# Design review: a nanobody against an XRE family regulator

The target is an XRE family transcriptional regulator from Paenibacillus mucilaginosus.

Target sequence: MVGVKKAVIKKEVLLSEMKRKKVLSMKELASNTGISQSTLSLIMNGKRSPGSKVIGSMIAYFECSFERLFFYDTPLTKVNNK

Starting nanobody: EVQLVESGGGVVQPGGSLRLSCAASGSIYSDNFMAWYRQAPGKQRELVALINSDGNAFSADSVKGRFTISRVNAKDTVYLQMNSLRPEDTALYYCYMFQGRGDDVSVYWGQGTLVTVSS

This is the structural model for those sequences.
């Protein structure tokens, strides 16, 4: 069994992609992706991990790879075994 | 765990059509998306089309208007209808699934199905 993983958004990359697409606000991003503005706010503040619907919508909107905008984090394991 | 099995690849002439299928089996969450990626020899793997579990779909600009992704959630199966095929569509096509939320997310890849478009 593979350990659980948590998707984490790369905030600076998201902002860069928004600038490239001329998306000027999270409200506009929400409108363009179909993701609620409250969900986007929670994700950007680190209070919610993006799920499959959010990830799929962003990948589709920005036409990029998962690895462009996101990485995996392992929240169950502290880095003790360096 | 989830297994993805692609089918429907083959050899077709330019202008022809193919329909790819990908059946997912195993522990499938309702929150997921499925996608098709492709990789031509010597090129990077690229997103072709993506569909969320609620049916919202996207296709890359390079295939827009020619390829249509669809899914049947009751069968955990995604399809890629490929019309007006061109030689540059020649590639190994991979099924992809992302599922889960919070601290329990997973990515799965299929083995790939080969599409060859040649005159």
């Amino acid at each position: 069994m593979v350990g659980v993983k948590k998707a984490v958004i790369k905030k600076e990359v998201l902002l860069s992609e928004m600038k490239r697409k001329k998306v000027l606000s999270m409200k506009e991003l929400a409108s363009n992706t179909g993701i609620s503005q409250s969900t986007l706010s929670l994700i950007m503040n680190g209070k919610r991990s993006p799920g499959s619907k959010v990830i799929g919508s962003m990948i589709a909107y920005f036409e990029c790879s998962f690895e462009r905008l996101f990485f995996y984090d392992t929240p169950l394991t502290k880095v003790n075994n360096k | 765990e989830v297994q993805l099995v692609e089918s429907g690849g083959g050899v077709v002439q330019p202008g022809g059509s193919l329909r790819l299928s990908c059946a997912a089996s195993g522990s499938i969450y309702s929150d997921n998306f499925m996608a098709w990626y492709r990789q031509a020899p010597g090129k990077q793997r690229e997103l072709v089309a993506l569909i969320n579990s609620d049916g919202n779909a996207f296709s890359a600009d390079s295939v827009k208007g020619r390829f249509t992704i669809s899914r049947v959630n009751a069968k955990d199966t995604v399809y890629l209808q490929m019309n007006s095929l061109r030689p540059e569509d020649t590639a190994l096509y991979y099924c992809y699934m992302f599922q889960g939320r919070g601290d329990d997310v997973s990515v799965y890849w299929g083995q790939g199905t080969l599409v060859t478009v040649s005159s």

All structures and outcomes here come from computing and comparing models, not from measurement.

## Step 1: Leu50 to Trp

The starting nanobody is the first incumbent. Its Leu50, in CDR2, rests against the target's helical Gly56 and Ile59. Changing it to Trp is predicted to destabilize the complex.

The variant has no reliably modelled binding arrangement. Glycine lets a partner approach a helix closely, and an indole ring may be too bulky for that fit. Leu50 stays.

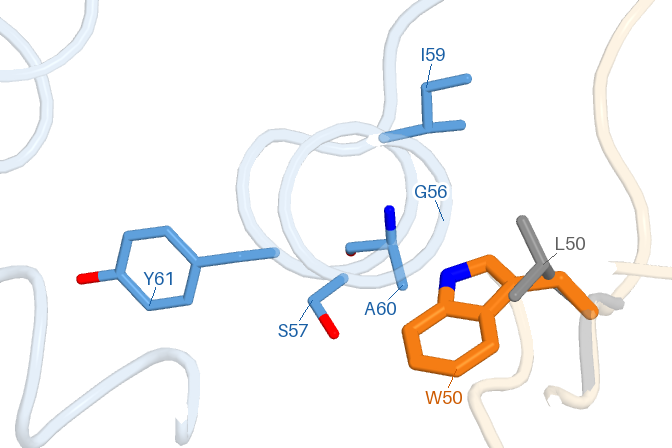
Leu50 to Trp, overlaid on the incumbent's pose, with the old side chain gray, the new one orange and target residues, including Gly56, Ile59 and Ala60, blue. Only one of the repeated predictions is pictured each time, with dashes for its possible hydrogen bonds; the text follows the consensus of the predictions, so the two can differ.

## Step 2: Phe33 to Ser

Phe33, in CDR1, lies across Ser52, Ile55 and Gly56 of the same target helix. Serine in its place is expected to reduce affinity, and the change is dropped.

Where the serine would sit is uncertain. So small and polar a side chain probably leaves bare the surface that the ring covers.

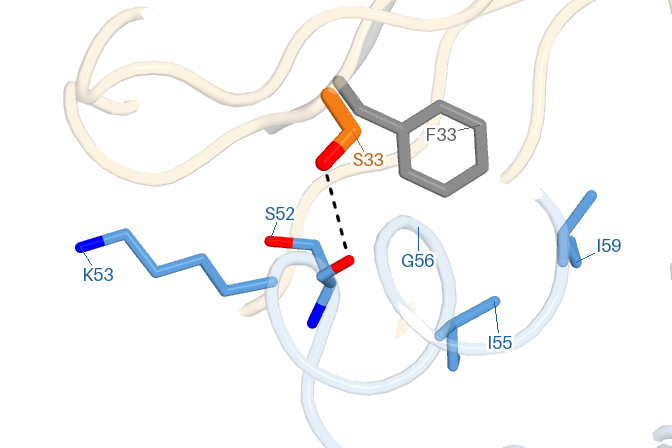
Phe33 to Ser, beside target Ser52, Ile55, Gly56 and Ile59.

## Step 3: Leu50 to Asn

This change puts an amide where the binder's Leu50 meets target Gly56 and Ile59. It is predicted to be deleterious, so leucine remains.

No dependable contacts emerge. Asparagine is near leucine in size but polar, a poor partner for isoleucine. Taken with step 1, this suggests that the position needs both moderate size and nonpolar character.

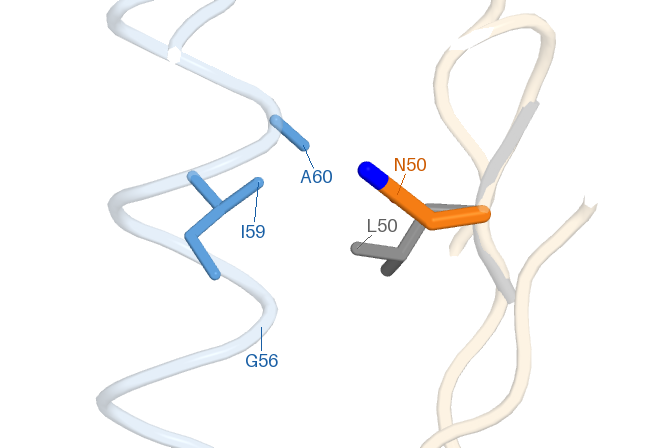
Leu50 to Asn, overlaid on the incumbent's pose, near target Gly56, Ile59 and Ala60.

## Step 4: Phe33 to Leu

Leucine replaces the binder's Phe33, keeping a hydrophobic group at the site that covers target Ser52, Ile55 and Gly56. The prediction is a less stable complex, and Phe33 is retained.

The variant cannot be placed with confidence. Since serine and leucine both fall short, the breadth and flatness of the ring probably matter as well as its hydrophobicity.

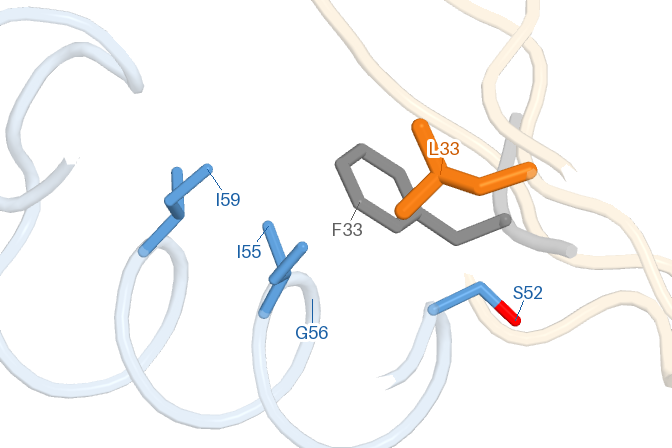
Phe33 to Leu, with target Ser52, Ile55, Gly56 and Ile59.

## Step 5: Asp54 to Phe

Asp54, in CDR2, forms a salt bridge with the target's Lys53. With phenylalanine here, affinity is expected to fall, and the incumbent stands.

The model leaves the ring's contacts unresolved. The simplest reading is that a charge pair is lost and that an aromatic group beside the lysine does not make up for it.

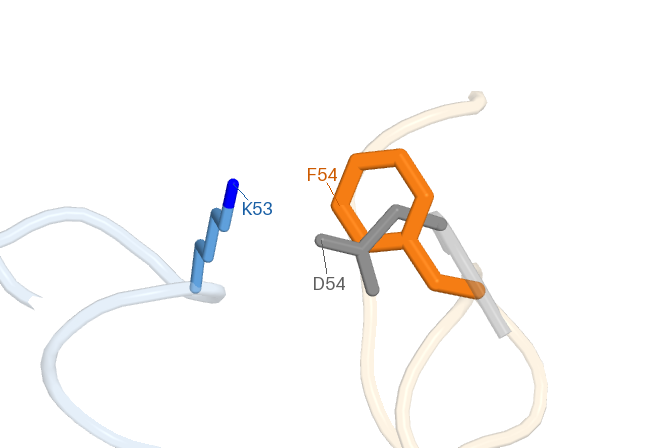
Asp54 to Phe, next to target Lys53.

## Step 6: Asp31 to Thr

In CDR1, Asp31 hydrogen-bonds through its backbone to target Ser52. The change to threonine is predicted to be deleterious and is not kept.

There is no trustworthy pose, and the old contact does not explain the result, because threonine has the same backbone groups. Its branching may alter the loop, or the lost charge may matter near target Lys53.

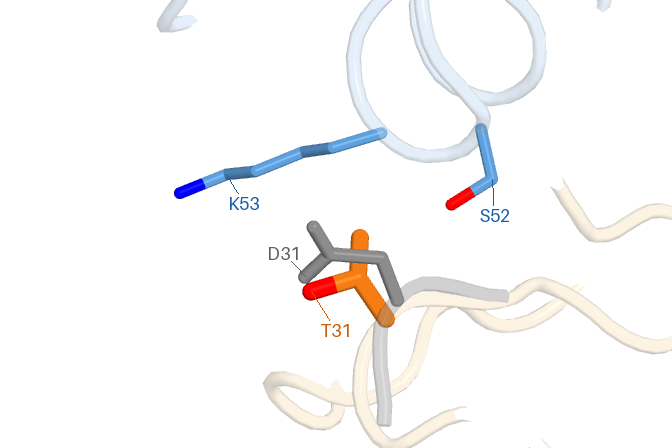
Asp31 to Thr, overlaid on the incumbent's pose, with target Ser52 and Lys53.

## Step 7: Phe58 to Tyr

Phe58, in CDR2, touches the target's Ala60 and Glu63, where the helix gives way to a loop. Adding a hydroxyl to make tyrosine is predicted to stabilize the complex, and this variant becomes the incumbent.

Tyr58 sits against Ala60, with no steady contact to Glu63 at this stage. The contacts do not account for the gain, though a polar tip may suit the edge of the hydrophobic patch.

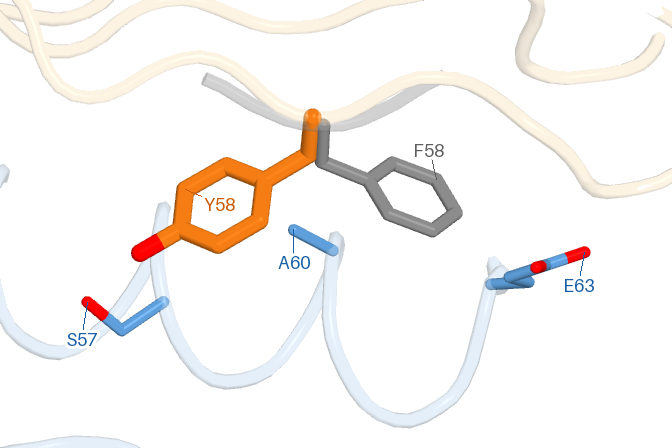
Phe58 to Tyr, near target Ser57, Ala60 and Glu63.

## Step 8: Ser59 to Ala

The binder's Ser59, in CDR2, makes no consistent contact with the target. Trimming it to alanine is predicted to be neutral, which leaves the incumbent in place.

Ala59 also stays clear of the target, so the hydroxyl seems dispensable. Elsewhere, binder Asp103 gains a backbone-to-backbone hydrogen bond with target Lys5, while binder Asp31 loses its bond to target Ser52. The two shifts may offset each other.

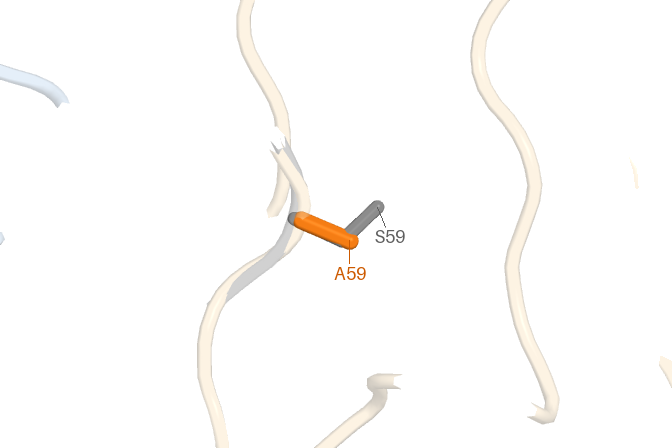
Ser59 to Ala, with no target residue close enough to draw.

## Step 9: Val105 to Arg

Val105, in CDR3, pairs its backbone with that of target Lys5 and leans on target Lys6 and Tyr72, all strand residues. Arginine is expected to leave affinity about the same, so valine is carried forward.

Arg105 keeps the backbone pairing and the Tyr72 contact, gives up Lys6, and hydrogen-bonds to the backbone of target Ser49 and Pro50. Binder Asp31 trades its own backbone's bond for one to the backbone of target Ser52. Arginine's new bonds may only repay the cost of desolvating and ordering a long, charged side chain.

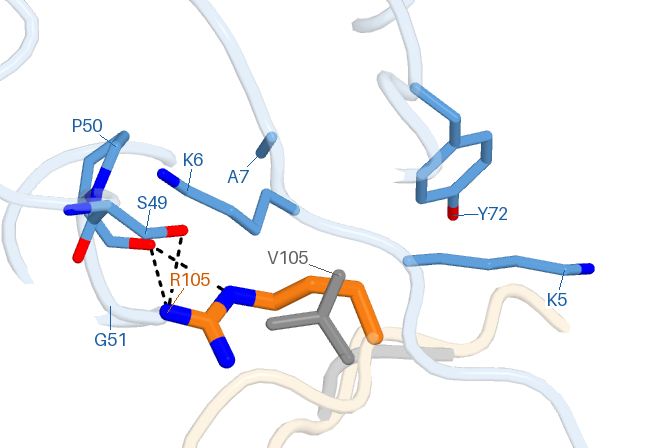
Val105 to Arg, among target Lys5, Lys6, Ser49, Pro50 and Tyr72.

## Step 10: Phe98 to Arg

Phe98, in CDR3, nestles against target Ser52, Ile55 and Phe66. Arginine at this position is predicted to destabilize the complex and is set aside.

Its contacts cannot be assigned reliably. The change likely removes aromatic packing and forces a charge onto a largely nonpolar surface.

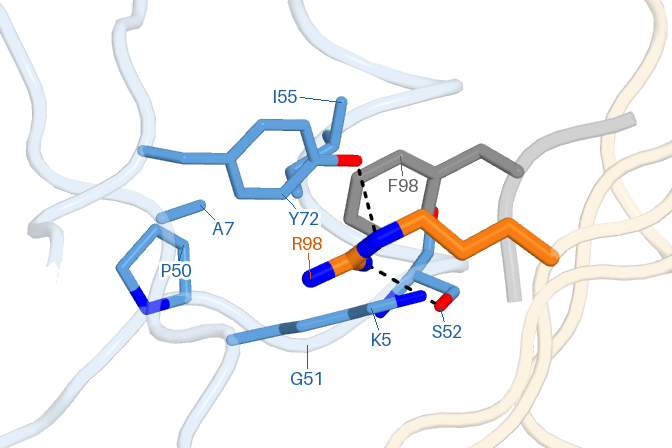
Phe98 to Arg, with target residues including Ser52, Ile55 and Tyr72.

## Step 11: Tyr58 to Ile

The binder's Tyr58, which rests on target Ala60, becomes isoleucine. A large reduction in affinity is expected, and tyrosine stays.

The model settles on no convincing arrangement. Isoleucine branches next to the backbone and has no polar end, so it may fit this site poorly or disturb the local shape of CDR2.

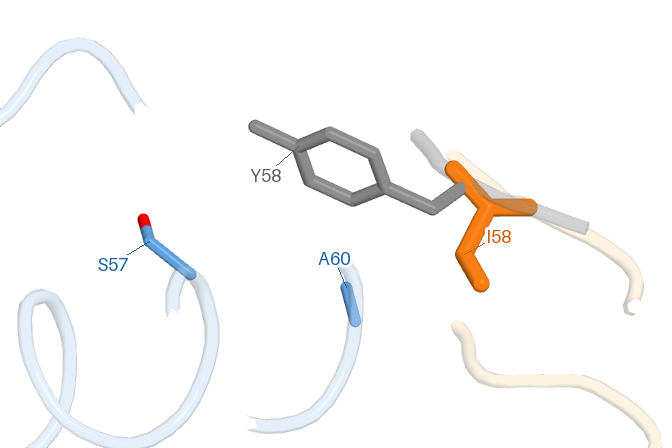
Tyr58 to Ile, beside target Ser57 and Ala60.

## Step 12: Ser53 to Lys

Ser53, in the binder's CDR2, has no lasting partner on the target. Changing it to lysine is predicted to be strongly deleterious, and the incumbent holds.

Without a credible pose, the cause is uncertain. The new positive charge may repel the target's Lys53 or compete with it for binder Asp54, and a long side chain could also crowd the loop.

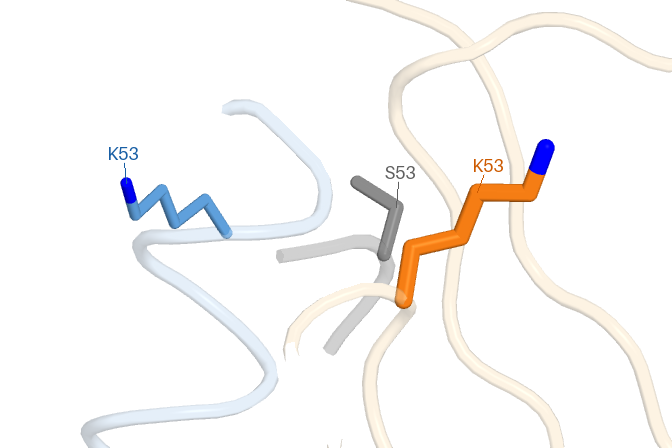
Ser53 to Lys on the binder, near the target's Lys53.

## Step 13: Asn32 to Pro

In the incumbent, the backbone of CDR1's Asn32 hydrogen-bonds to target Ser52. Proline here is predicted to destabilize the complex, so asparagine is kept.

The variant's placement is unclear. Proline lacks an amide hydrogen and restricts backbone angles, which could break that bond or displace the neighbouring binder Phe33.

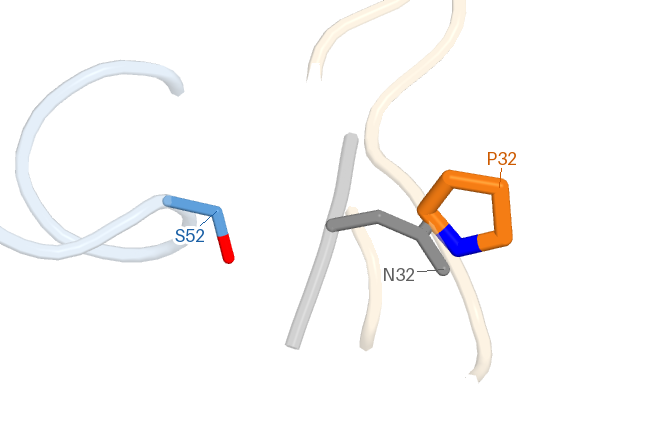
Asn32 to Pro, next to target Ser52.

## Step 14: Ser59 to Lys

Lysine replaces the binder's Ser59, which does not steadily touch the target. The change is expected to reduce affinity and is discarded.

Lys59 finds no regular partner either, so contacts offer no explanation. Because alanine is tolerated, added length or charge is a likelier cause than the missing hydroxyl.

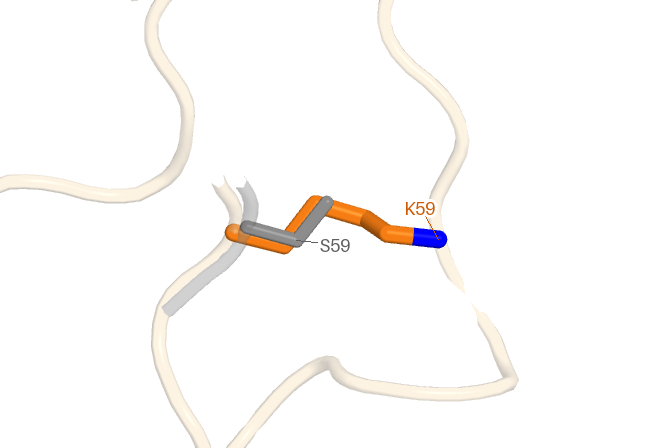
Ser59 to Lys, with no target residue near enough to show.

## Step 15: Asp103 to Trp

Asp103, in CDR3, lies against target Lys6. Tryptophan in its place is predicted to be beneficial, and it joins Tyr58 in a new incumbent.

Trp103 spreads over target Lys5, Lys6, Thr74 and Pro75 and forms a backbone-to-backbone hydrogen bond with Lys5, while binder Asp31 loses its bond to target Ser52. The same exchange of bonds brings no gain in step 8, so the benefit probably comes from the indole covering proline, threonine and the nonpolar stems of the lysines.

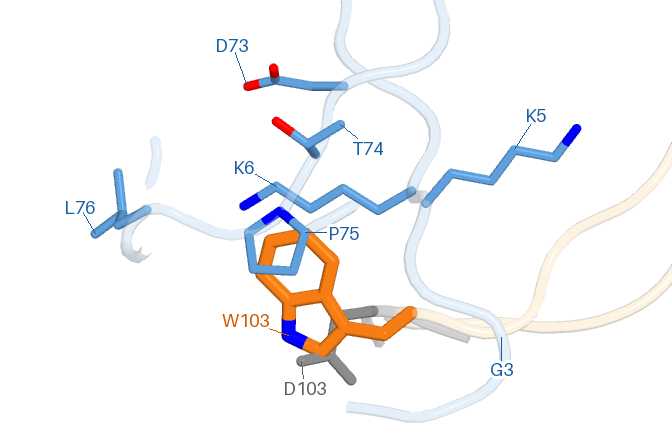
Asp103 to Trp, with target residues including Lys5, Lys6, Thr74 and Pro75.

## Step 16: Val107 to Ser

Val107, in CDR3, only grazes target Tyr72. Changing it to serine is expected to enhance affinity greatly. The variant, which also carries Tyr58 and Trp103, takes over as incumbent.

Ser107 hydrogen-bonds to Tyr72. In the binder's framework, Tyr37 now bonds to the backbone of target Cys64 and touches target Ser65. Binder Asp31 regains its backbone bond to target Ser52 as binder Asn32 loses its own. Replacing a marginal contact with a small polar partner may let the whole nanobody seat better.

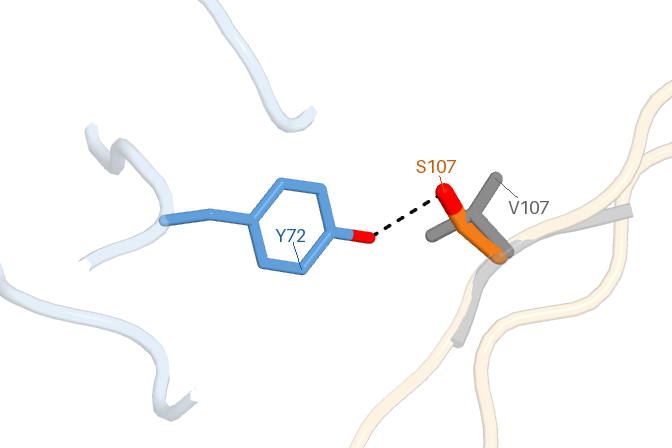
Val107 to Ser, beside target Tyr72.

## Step 17: Tyr58 to Asn

The binder's Tyr58 now touches target Ala60 and Glu63 and hydrogen-bonds to the latter. Asparagine is predicted to be neutral here, and the incumbent is unchanged.

Asn58 keeps only the Ala60 contact, so neither the ring nor the Glu63 bond appears essential in this design. Tyrosine and asparagine share a polar end that phenylalanine and isoleucine lack. That may explain the pattern, although those two were assessed in earlier backgrounds.

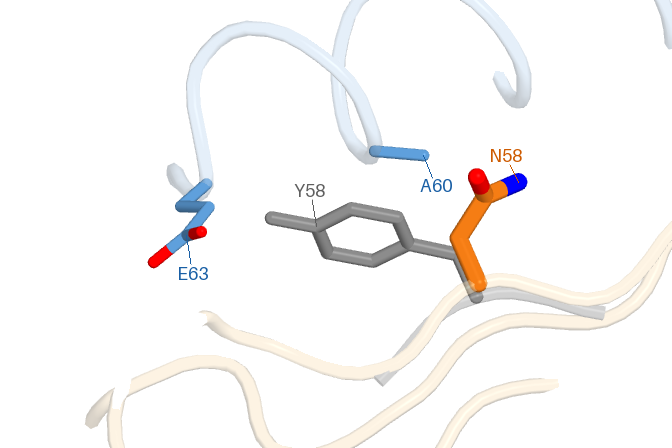
Tyr58 to Asn, with target Ala60 and Glu63.

## The best design and what the target wants

The best design is that of step 16, combining Phe58 to Tyr, Asp103 to Trp and Val107 to Ser. It is predicted to form a far more stable complex than the starting nanobody, and its interface is modelled with confidence.

Final nanobody: EVQLVESGGGVVQPGGSLRLSCAASGSIYSDNFMAWYRQAPGKQRELVALINSDGNAYSADSVKGRFTISRVNAKDTVYLQMNSLRPEDTALYYCYMFQGRGWDVSSYWGQGTLVTVSS

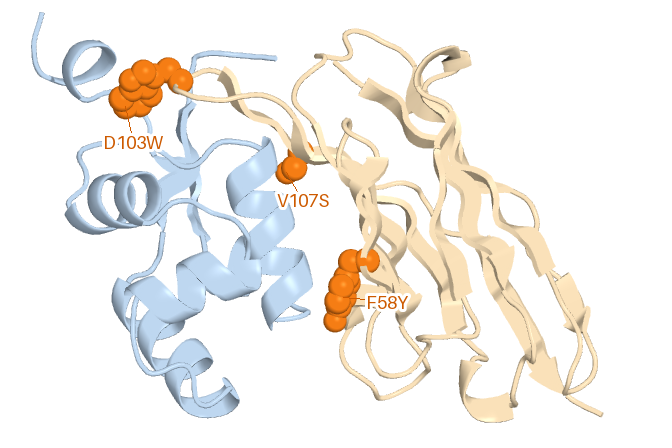
The whole final complex, with the target pale blue, the binder pale orange and the side chains that differ from the start as orange spheres.

The predictions favor a nonpolar cover for the target helix from Ser52 to Ala60, supplied by aromatic rings at binder positions 33 and 98 and a medium-sized leucine at 50. Framework Leu47 and Tyr37 also contact the target but are untested. Around this core, polar groups are favored: an acid at binder position 54 for target Lys53, and a polar-tipped residue at 58.

Along the target's strands, the models favor a CDR3 that pairs its backbone with target Lys5. It does best with a broad aromatic at binder position 103, reaching target Thr74 and Pro75, and a small hydrogen-bonding side chain at 107 for target Tyr72. Binder position 105 accepts valine or arginine, both of which preserve the pairing.

The predictions argue against shrinking the core rings, adding polarity or charge to the core, enlarging Leu50, removing the salt bridge or placing isoleucine at 58. They also favor leaving binder Asp31 and Asn32 alone and keeping lysine out of binder positions 53 and 59, where a change can lower expected affinity even though the original serines make no steady contact with the target.